User: How can a small helical binder grip a surface where greasy side chains lie among charges and exposed backbone, covering the grease without stranding the polar groups? The target is an Lrp/AsnC family transcriptional regulator from Acidimicrobiia.

Target: MDEIDRKIIGELVNDGRLSVTELSDRINLSLSATSQRMRQLVESGVIQRFTAVLNPDLVGCPIDALVDLRLPADHAFSEIDNELLALPEVVDAMHLTGRFDYQVRLRCASIDALDQLLRNFKEQLGVSETATRLVLSTAAGYPRQPAPSNLGS

Starting binder: MSDEEIIEEAKEKLRKYFEKHASGDPKFQKILEQILENPHIMGQVLEYIGDDDGEIDEEMIEFLKRQ

A model of the two together, with the target as the first chain:
Amino acid sequence: MDEIDRKIIGELVNDGRLSVTELSDRINLSLSATSQRMRQLVESGVIQRFTAVLNPDLVGCPIDALVDLRLPADHAFSEIDNELLALPEVVDAMHLTGRFDYQVRLRCASIDALDQLLRNFKEQLGVSETATRLVLSTAAGYPRQPAPSNLGS
Amino acid sequence: MSDEEIIEEAKEKLRKYFEKHASGDPKFQKILEQILENPHIMGQVLEYIGDDDGEIDEEMIEFLKRQ
């Protein structure tokens, strides 16, 4: 990944809706060269996907919770990843060191919906223990993408 | 302590906590009302709050989480 690719990434992280034309003007390349670099960044996996970021309060999901999950000692972690992905309320999932094996972030419609999710984790996924923190607020401007300036020389 | 007394003590700790940490936020007033109607979730949340404003014993947490 070179300096031009870093500039492309920086522009797209700031505005993912830039057209190829707008991007090519900002980085001073032809449309074809810009398009080719974009395709290579996606194909290589440097850019994983393009998506919309929603305000969950405005789409009926005001409950914001971090839930720690402990799994039985012999559980297959690849299976839990797939099971969590199938749950639309799970908006983030991390495999972690420590007493708990996973932390998930949940966006739910109500406390009763949260309760049902916790019960489903235990009953359907075999989670042995859950511990829950409600998120009171999120600082403006997060989450965001890492700066590409620390790529290898 | 009776089950009802445990639940009422837990409610008081949660009201005090949210008053301190989310005072004046109408969103959290509605969320708190929902939590107070759900002993299982009360237990889940109180487990992390426990030592902040006082003592929530492990017996209270265990009782609530079984609900």

Expert: It has to match each patch with suitable chemistry. All structures and binding outcomes here are computed predictions, not measurements.

User: The first step is F28Q with I35V. Binder F28 rests on target L136, and I35 on target I111 and L134. Do these replacements loosen the hold?

Expert: No, the predicted hold becomes firmer, making this the working design. Q28 still touches L136 and hydrogen-bonds to its backbone, V35 keeps only I111, and binder F18 now reaches L136. The added bond may help, but neither replacement is tested alone.

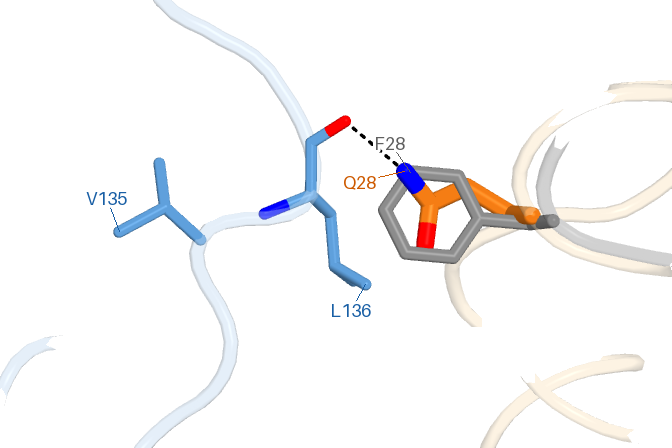
F28Q beside target V135 and L136, with the old side chain gray, the new one orange and target residues blue. Each close-up shows one of several predicted models, with close polar atoms joined by dashes; the text goes by what most predictions agree on, which may be fewer bonds.

User: Binder I41 sits against target I111, L114 and D115. Is binding diminished in the I41D variant?

Expert: Yes, predicted binding is greatly diminished, with no reliable pose. Aspartate probably fails by putting a charge against two hydrophobic side chains and beside another acid.

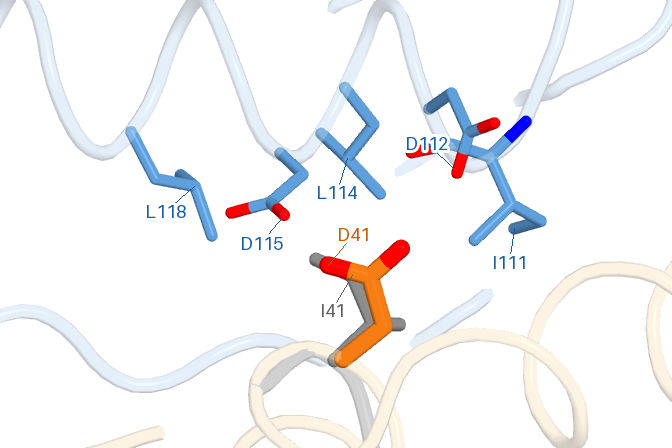
I41D overlaid on the working design's pose, with target I111, D112, L114, D115 and L118.

User: Binder Q28 holds target L136, while E47 pairs with target R99 near the like-charged E129. Is Q28Y with E47G likely to strengthen binding?

Expert: No, it probably weakens it. Y28 keeps the L136 contacts and adds a bond to the target's V135 backbone, but G47 touches nothing steadily. Glycine may cost both contact and helix stability, though tyrosine could share the blame.

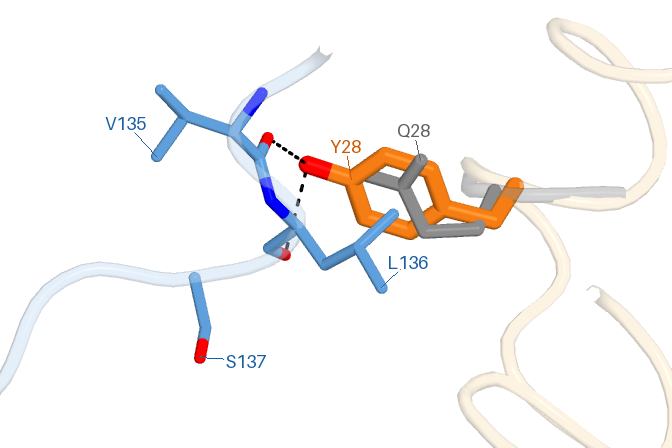
Q28Y with target V135, L136 and S137.

User: Suppose Q28W and I41G replace the residues on target L136 and the I111 patch. Is that an upgrade?

Expert: No, a large predicted downgrade, without a trustworthy pose. Glycine would leave the hydrophobic patch uncovered, a plausible cause, although tryptophan's part is unknown.

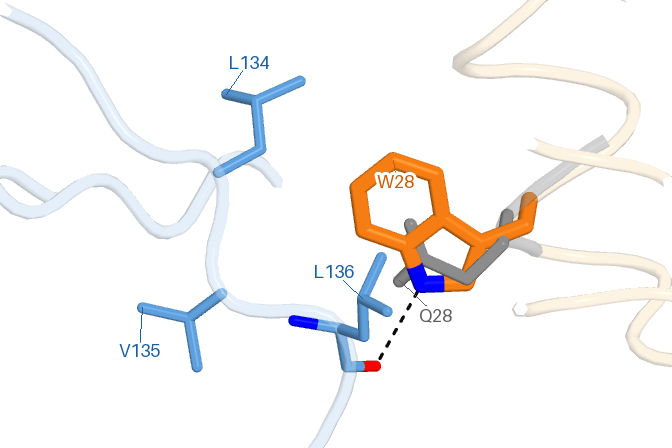
Q28W with target L134, V135 and L136.

User: What verdict would you give F18L, where the binder's ring touches target L136?

Expert: Unfavourable; predicted binding goes down. L18 has no steady target contact, and binder Q28 stops packing against L136. The larger ring may help organize this edge of the interface.

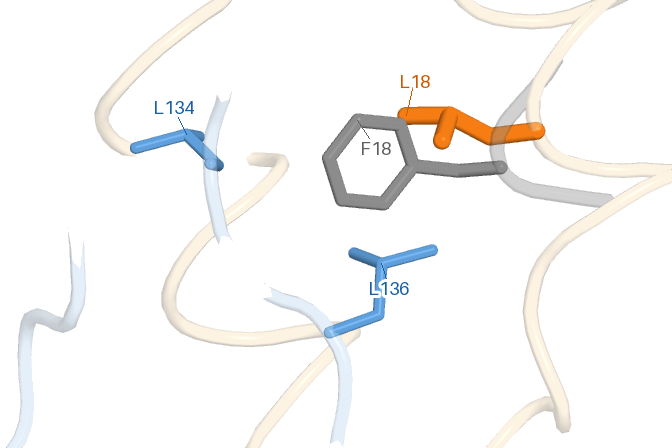
F18L with target L134 and L136.

User: Does F18I with N38I make a better binder? Besides F18's contact with target L136, N38 lies against target I111 and D115 and hydrogen-bonds to D112 and D115.

Expert: No, a much worse one in the prediction. I18 loses L136, which binder L32 now touches, and binder K27 lets go of target P62. I38 contacts the same three residues but cannot bond to the aspartates. Covering those charges with hydrocarbon may compound the loss of the ring.

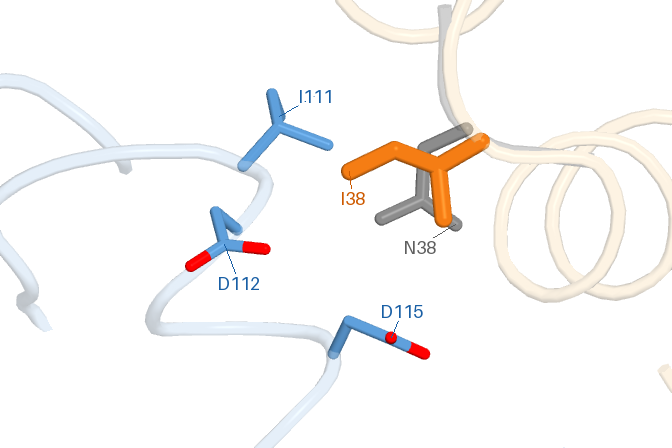
N38I with target I111, D112 and D115.

User: Binder Q44 touches target L118 and T130 and hydrogen-bonds to T130 and T132; V45 touches target L134. Does Q44E with V45L reduce the hold?

Expert: No, the modelled hold is firmer, and both enter the working design. E44 adds a salt bridge to target K122 and bonds to the A131 and T132 backbone, while L45 spans T132, R133 and L134. Binder E47 gains target A131, although F18 leaves target L136 and H40 leaves target L118. Charge pairing and fuller coverage of the strand could both contribute.

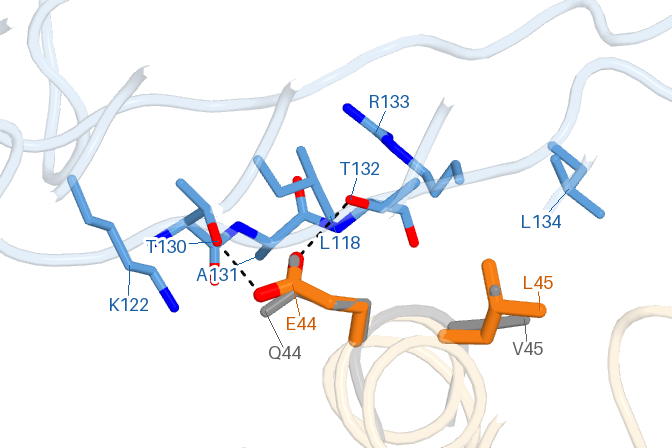
Q44E and V45L with target L118, K122 and T130 through L134.

User: Binder E47 now touches target A131 and pairs with R99, still near E129. Is binding diminished by E47Q?

Expert: No, it is predicted to be enhanced, so Q47 is carried forward. It keeps A131 and bonds to the target's T130 backbone, while the R99 bridge and a bond from binder H40 to target R119 disappear. The amide probably relieves repulsion from E129 while, unlike glycine, still engaging the strand.

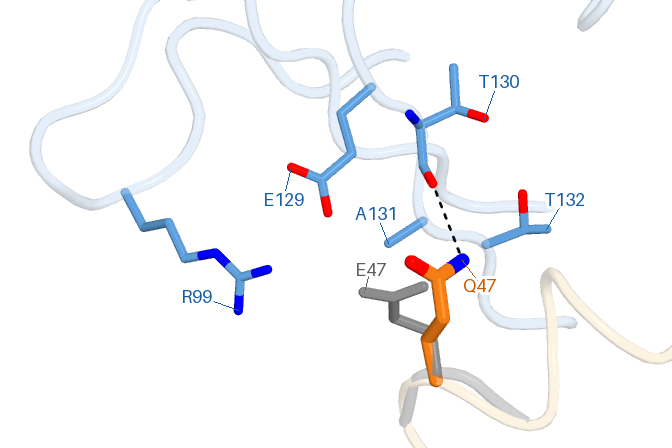
E47Q with target R99, E129, T130, A131 and T132.

User: Is I41W with Y48I likely to strengthen binding? I41 covers the target's I111 patch, and Y48 lies along target A131 to R133 and hydrogen-bonds to D68.

Expert: No, it probably weakens it severely; no dependable pose emerges. Tryptophan may be too bulky for the patch, and isoleucine lacks tyrosine's ring and hydroxyl. Either could be responsible.

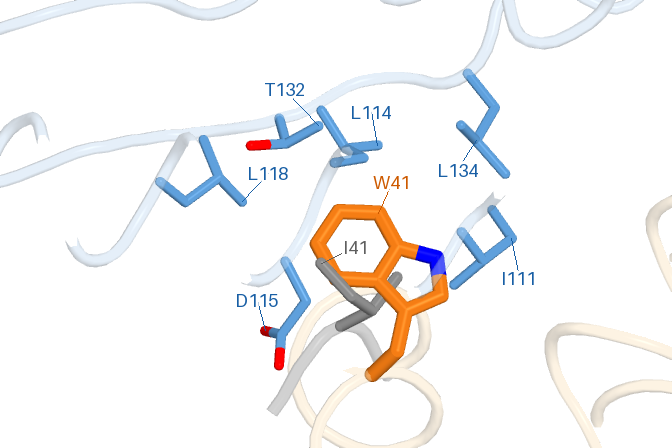
I41W with target I111, L114, D115, L118, T132 and L134.

User: Suppose Q67M goes in at the binder's end, whose backbone bonds to target R119. An upgrade?

Expert: More of a wash, as modelled, so Q67 stays. M67 keeps the bond, presumably because it comes from the backbone.

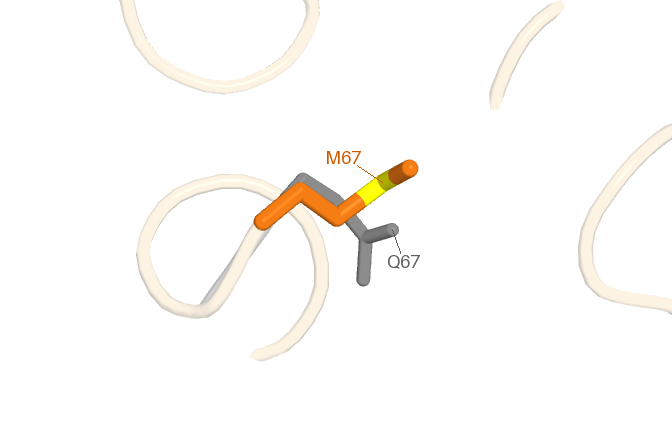
Q67M, with no target residue near enough to draw.

User: What is the verdict on I6V with Q67M? Binder I6 has no steady target contact, and Q67 has only that backbone bond.

Expert: Neutral; predicted binding is flat. V6 also stays off the target, and the bond persists.

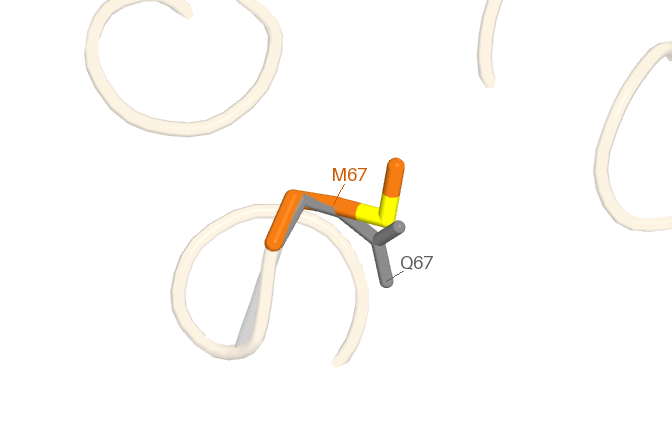
Q67M, without any target residue in drawing range.

User: Does pairing Q67M with D3A, at another binder position off the interface, make a better binder?

Expert: No, it is computed to be about the same. A3 finds no partner and M67 still bonds to target R119, so the interface appears undisturbed.

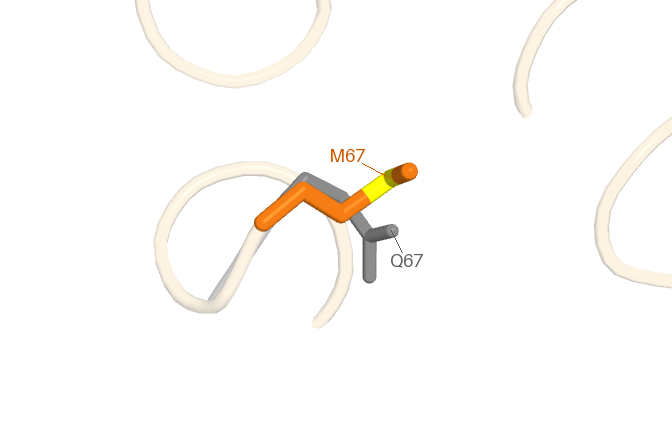
Q67M, with no nearby target residue shown.

User: Binder H40 touches target D115 and R119 and hydrogen-bonds to D115, while Q67 bonds to R119. Does H40E with Q67W reduce the hold?

Expert: Yes, the predicted hold is reduced. E40 forms a salt bridge with R119 but sits near the like-charged D115, and W67 loses steady contact. Repulsion and lost bonds may together outweigh the bridge.

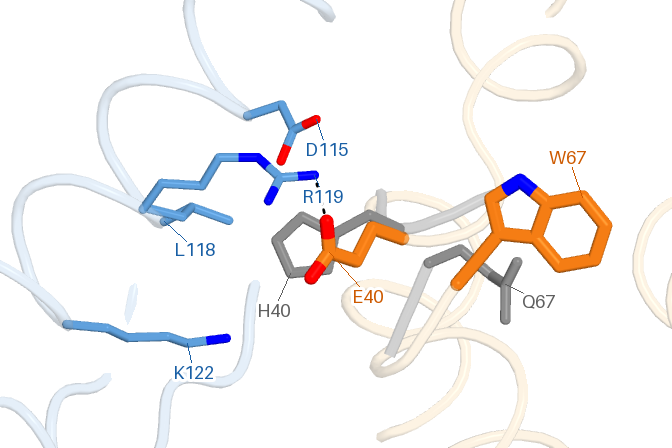
H40E and Q67W with target D115, L118, R119 and K122.

User: Is binding diminished by I56V, in a binder loop with no steady target contact?

Expert: No, predicted binding is essentially unchanged. V56 stays off the target, and although binder Y48 stops packing against target T132, that seems to cost little.

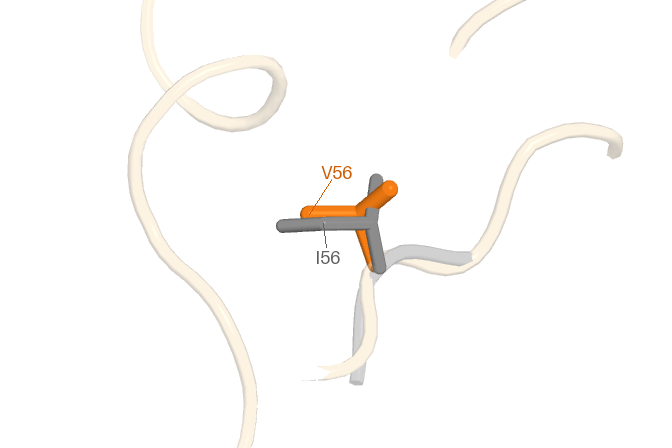
I56V, with no target residue close enough to show.

User: Is P26K with N38S likely to strengthen binding? Binder P26 touches nothing steadily, while N38 meets target I111, D112 and D115.

Expert: No, it probably weakens it. K26 finds no partner, and S38 keeps only a bond to D115. Binder Q28 and I31 also stop packing against target L136 and I111, respectively. Serine may be too small, or removing proline may shift the second helix.

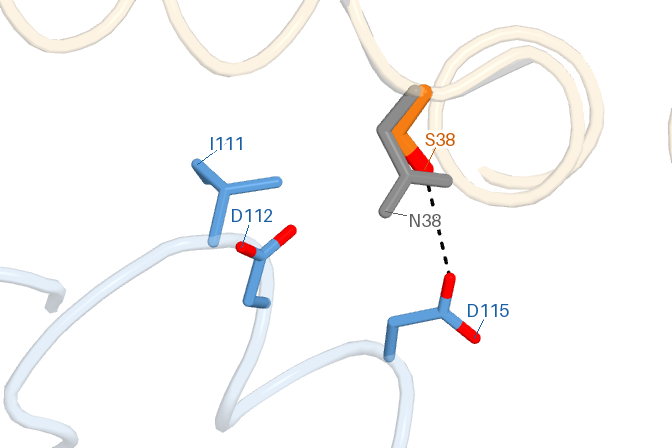
N38S with target I111, D112 and D115.

User: Suppose K27R and I41G go in together. K27 pairs with target D57 and holds P62 near R107, and I41 covers the I111 patch. An upgrade?

Expert: No, a steep predicted downgrade, with no credible pose. Every variant lacking I41 has fared this way, which points toward glycine and says little about arginine.

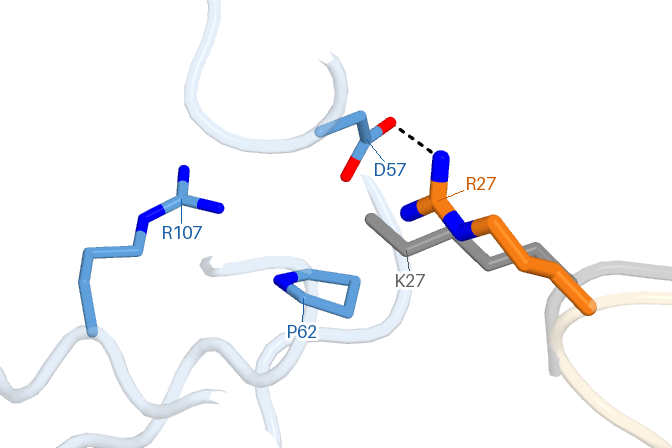
K27R with target D57, P62 and R107.

User: What verdict goes to N38T with Q67M, replacing the partners of the target's two aspartates and R119?

Expert: Neutral; modelled binding is level, and neither is kept. T38 loses the hydrogen bonds but still packs against target I111 and D115, while M67 retains its backbone bond. Set beside serine and isoleucine, this suggests a preference for a polar residue big enough to pack, though each came with a second replacement.

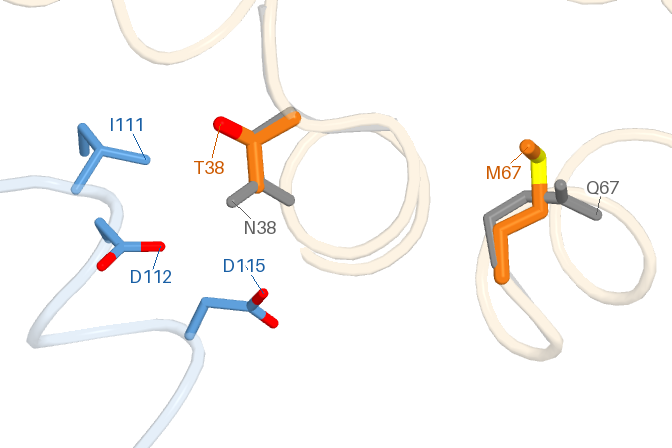
N38T and Q67M with target I111, D112 and D115.

User: Binder E44 pairs with target K122, touches L118 and bonds along T130 to T132. Does E44H make a better binder?

Expert: No, a worse one by prediction. H44 retains only L118, binder L45 loses target R133, and Q47 loses target T130 and A131. Histidine apparently cannot reproduce the network that seats this helix on the strand.

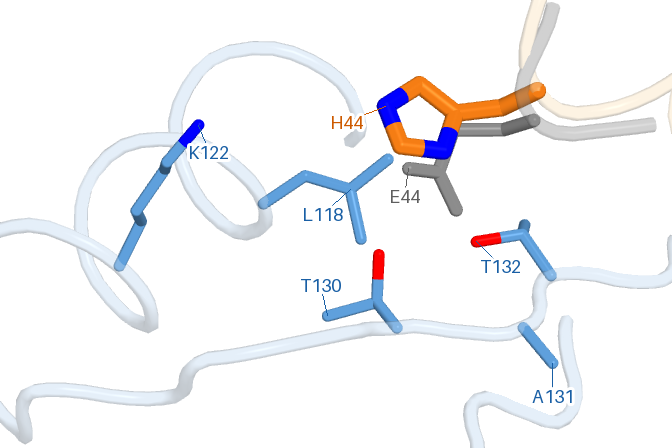
E44H with target L118, K122, T130, A131 and T132.

User: Does Y17H loosen the hold? Binder Y17 has no steady target contact.

Expert: No, the predicted hold is about the same, probably because H17 also stays off the interface.

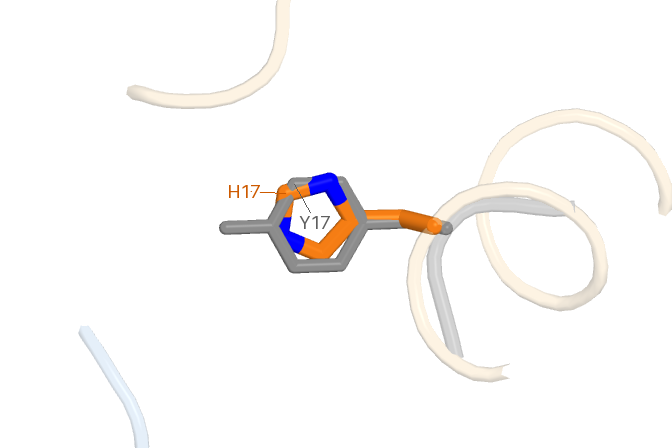
Y17H, with no target residue within drawing range.

User: Which design comes out best, and what does this target want?

Expert: The best carries F28Q, I35V, Q44E, V45L and E47Q, and is predicted to bind far better than the start.

Final binder: MSDEEIIEEAKEKLRKYFEKHASGDPKQQKILEQVLENPHIMGELLQYIGDDDGEIDEEMIEFLKRQ

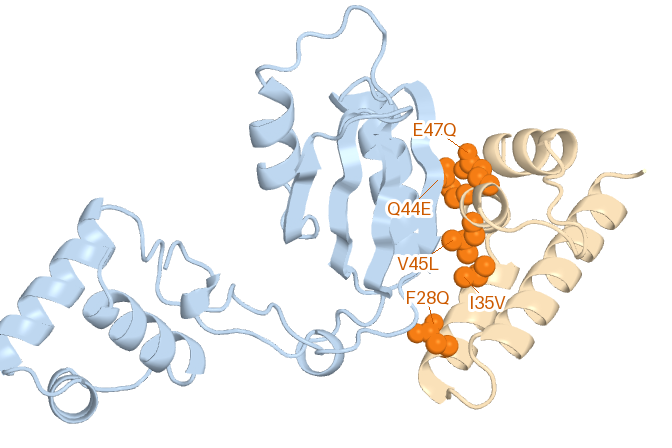
The final complex, with the target pale blue, the binder pale orange and changed side chains as orange spheres.

The predictions favor a hydrophobic anchor with well-matched polar neighbours. On the binder, that means isoleucine at 41 against target I111 and L114, with I31 and V35 also covering I111. Along the target's strand, they favor glutamate at 44 to meet K122 and the backbone, leucine at 45, a neutral amide at 47 near E129, and the retained Y48 reaching D68. At the edges, they support keeping binder F18, Q28 on target L136, N38 or threonine by the target's aspartates, and H40 on target D115.

They argue against charge at binder position 41, and probably glycine or great bulk there, as well as histidine at 44 and acids facing target D115 or E129. The replacements tried at binder positions 3, 6, 17 and 56, like methionine at 67, offer no predicted gain.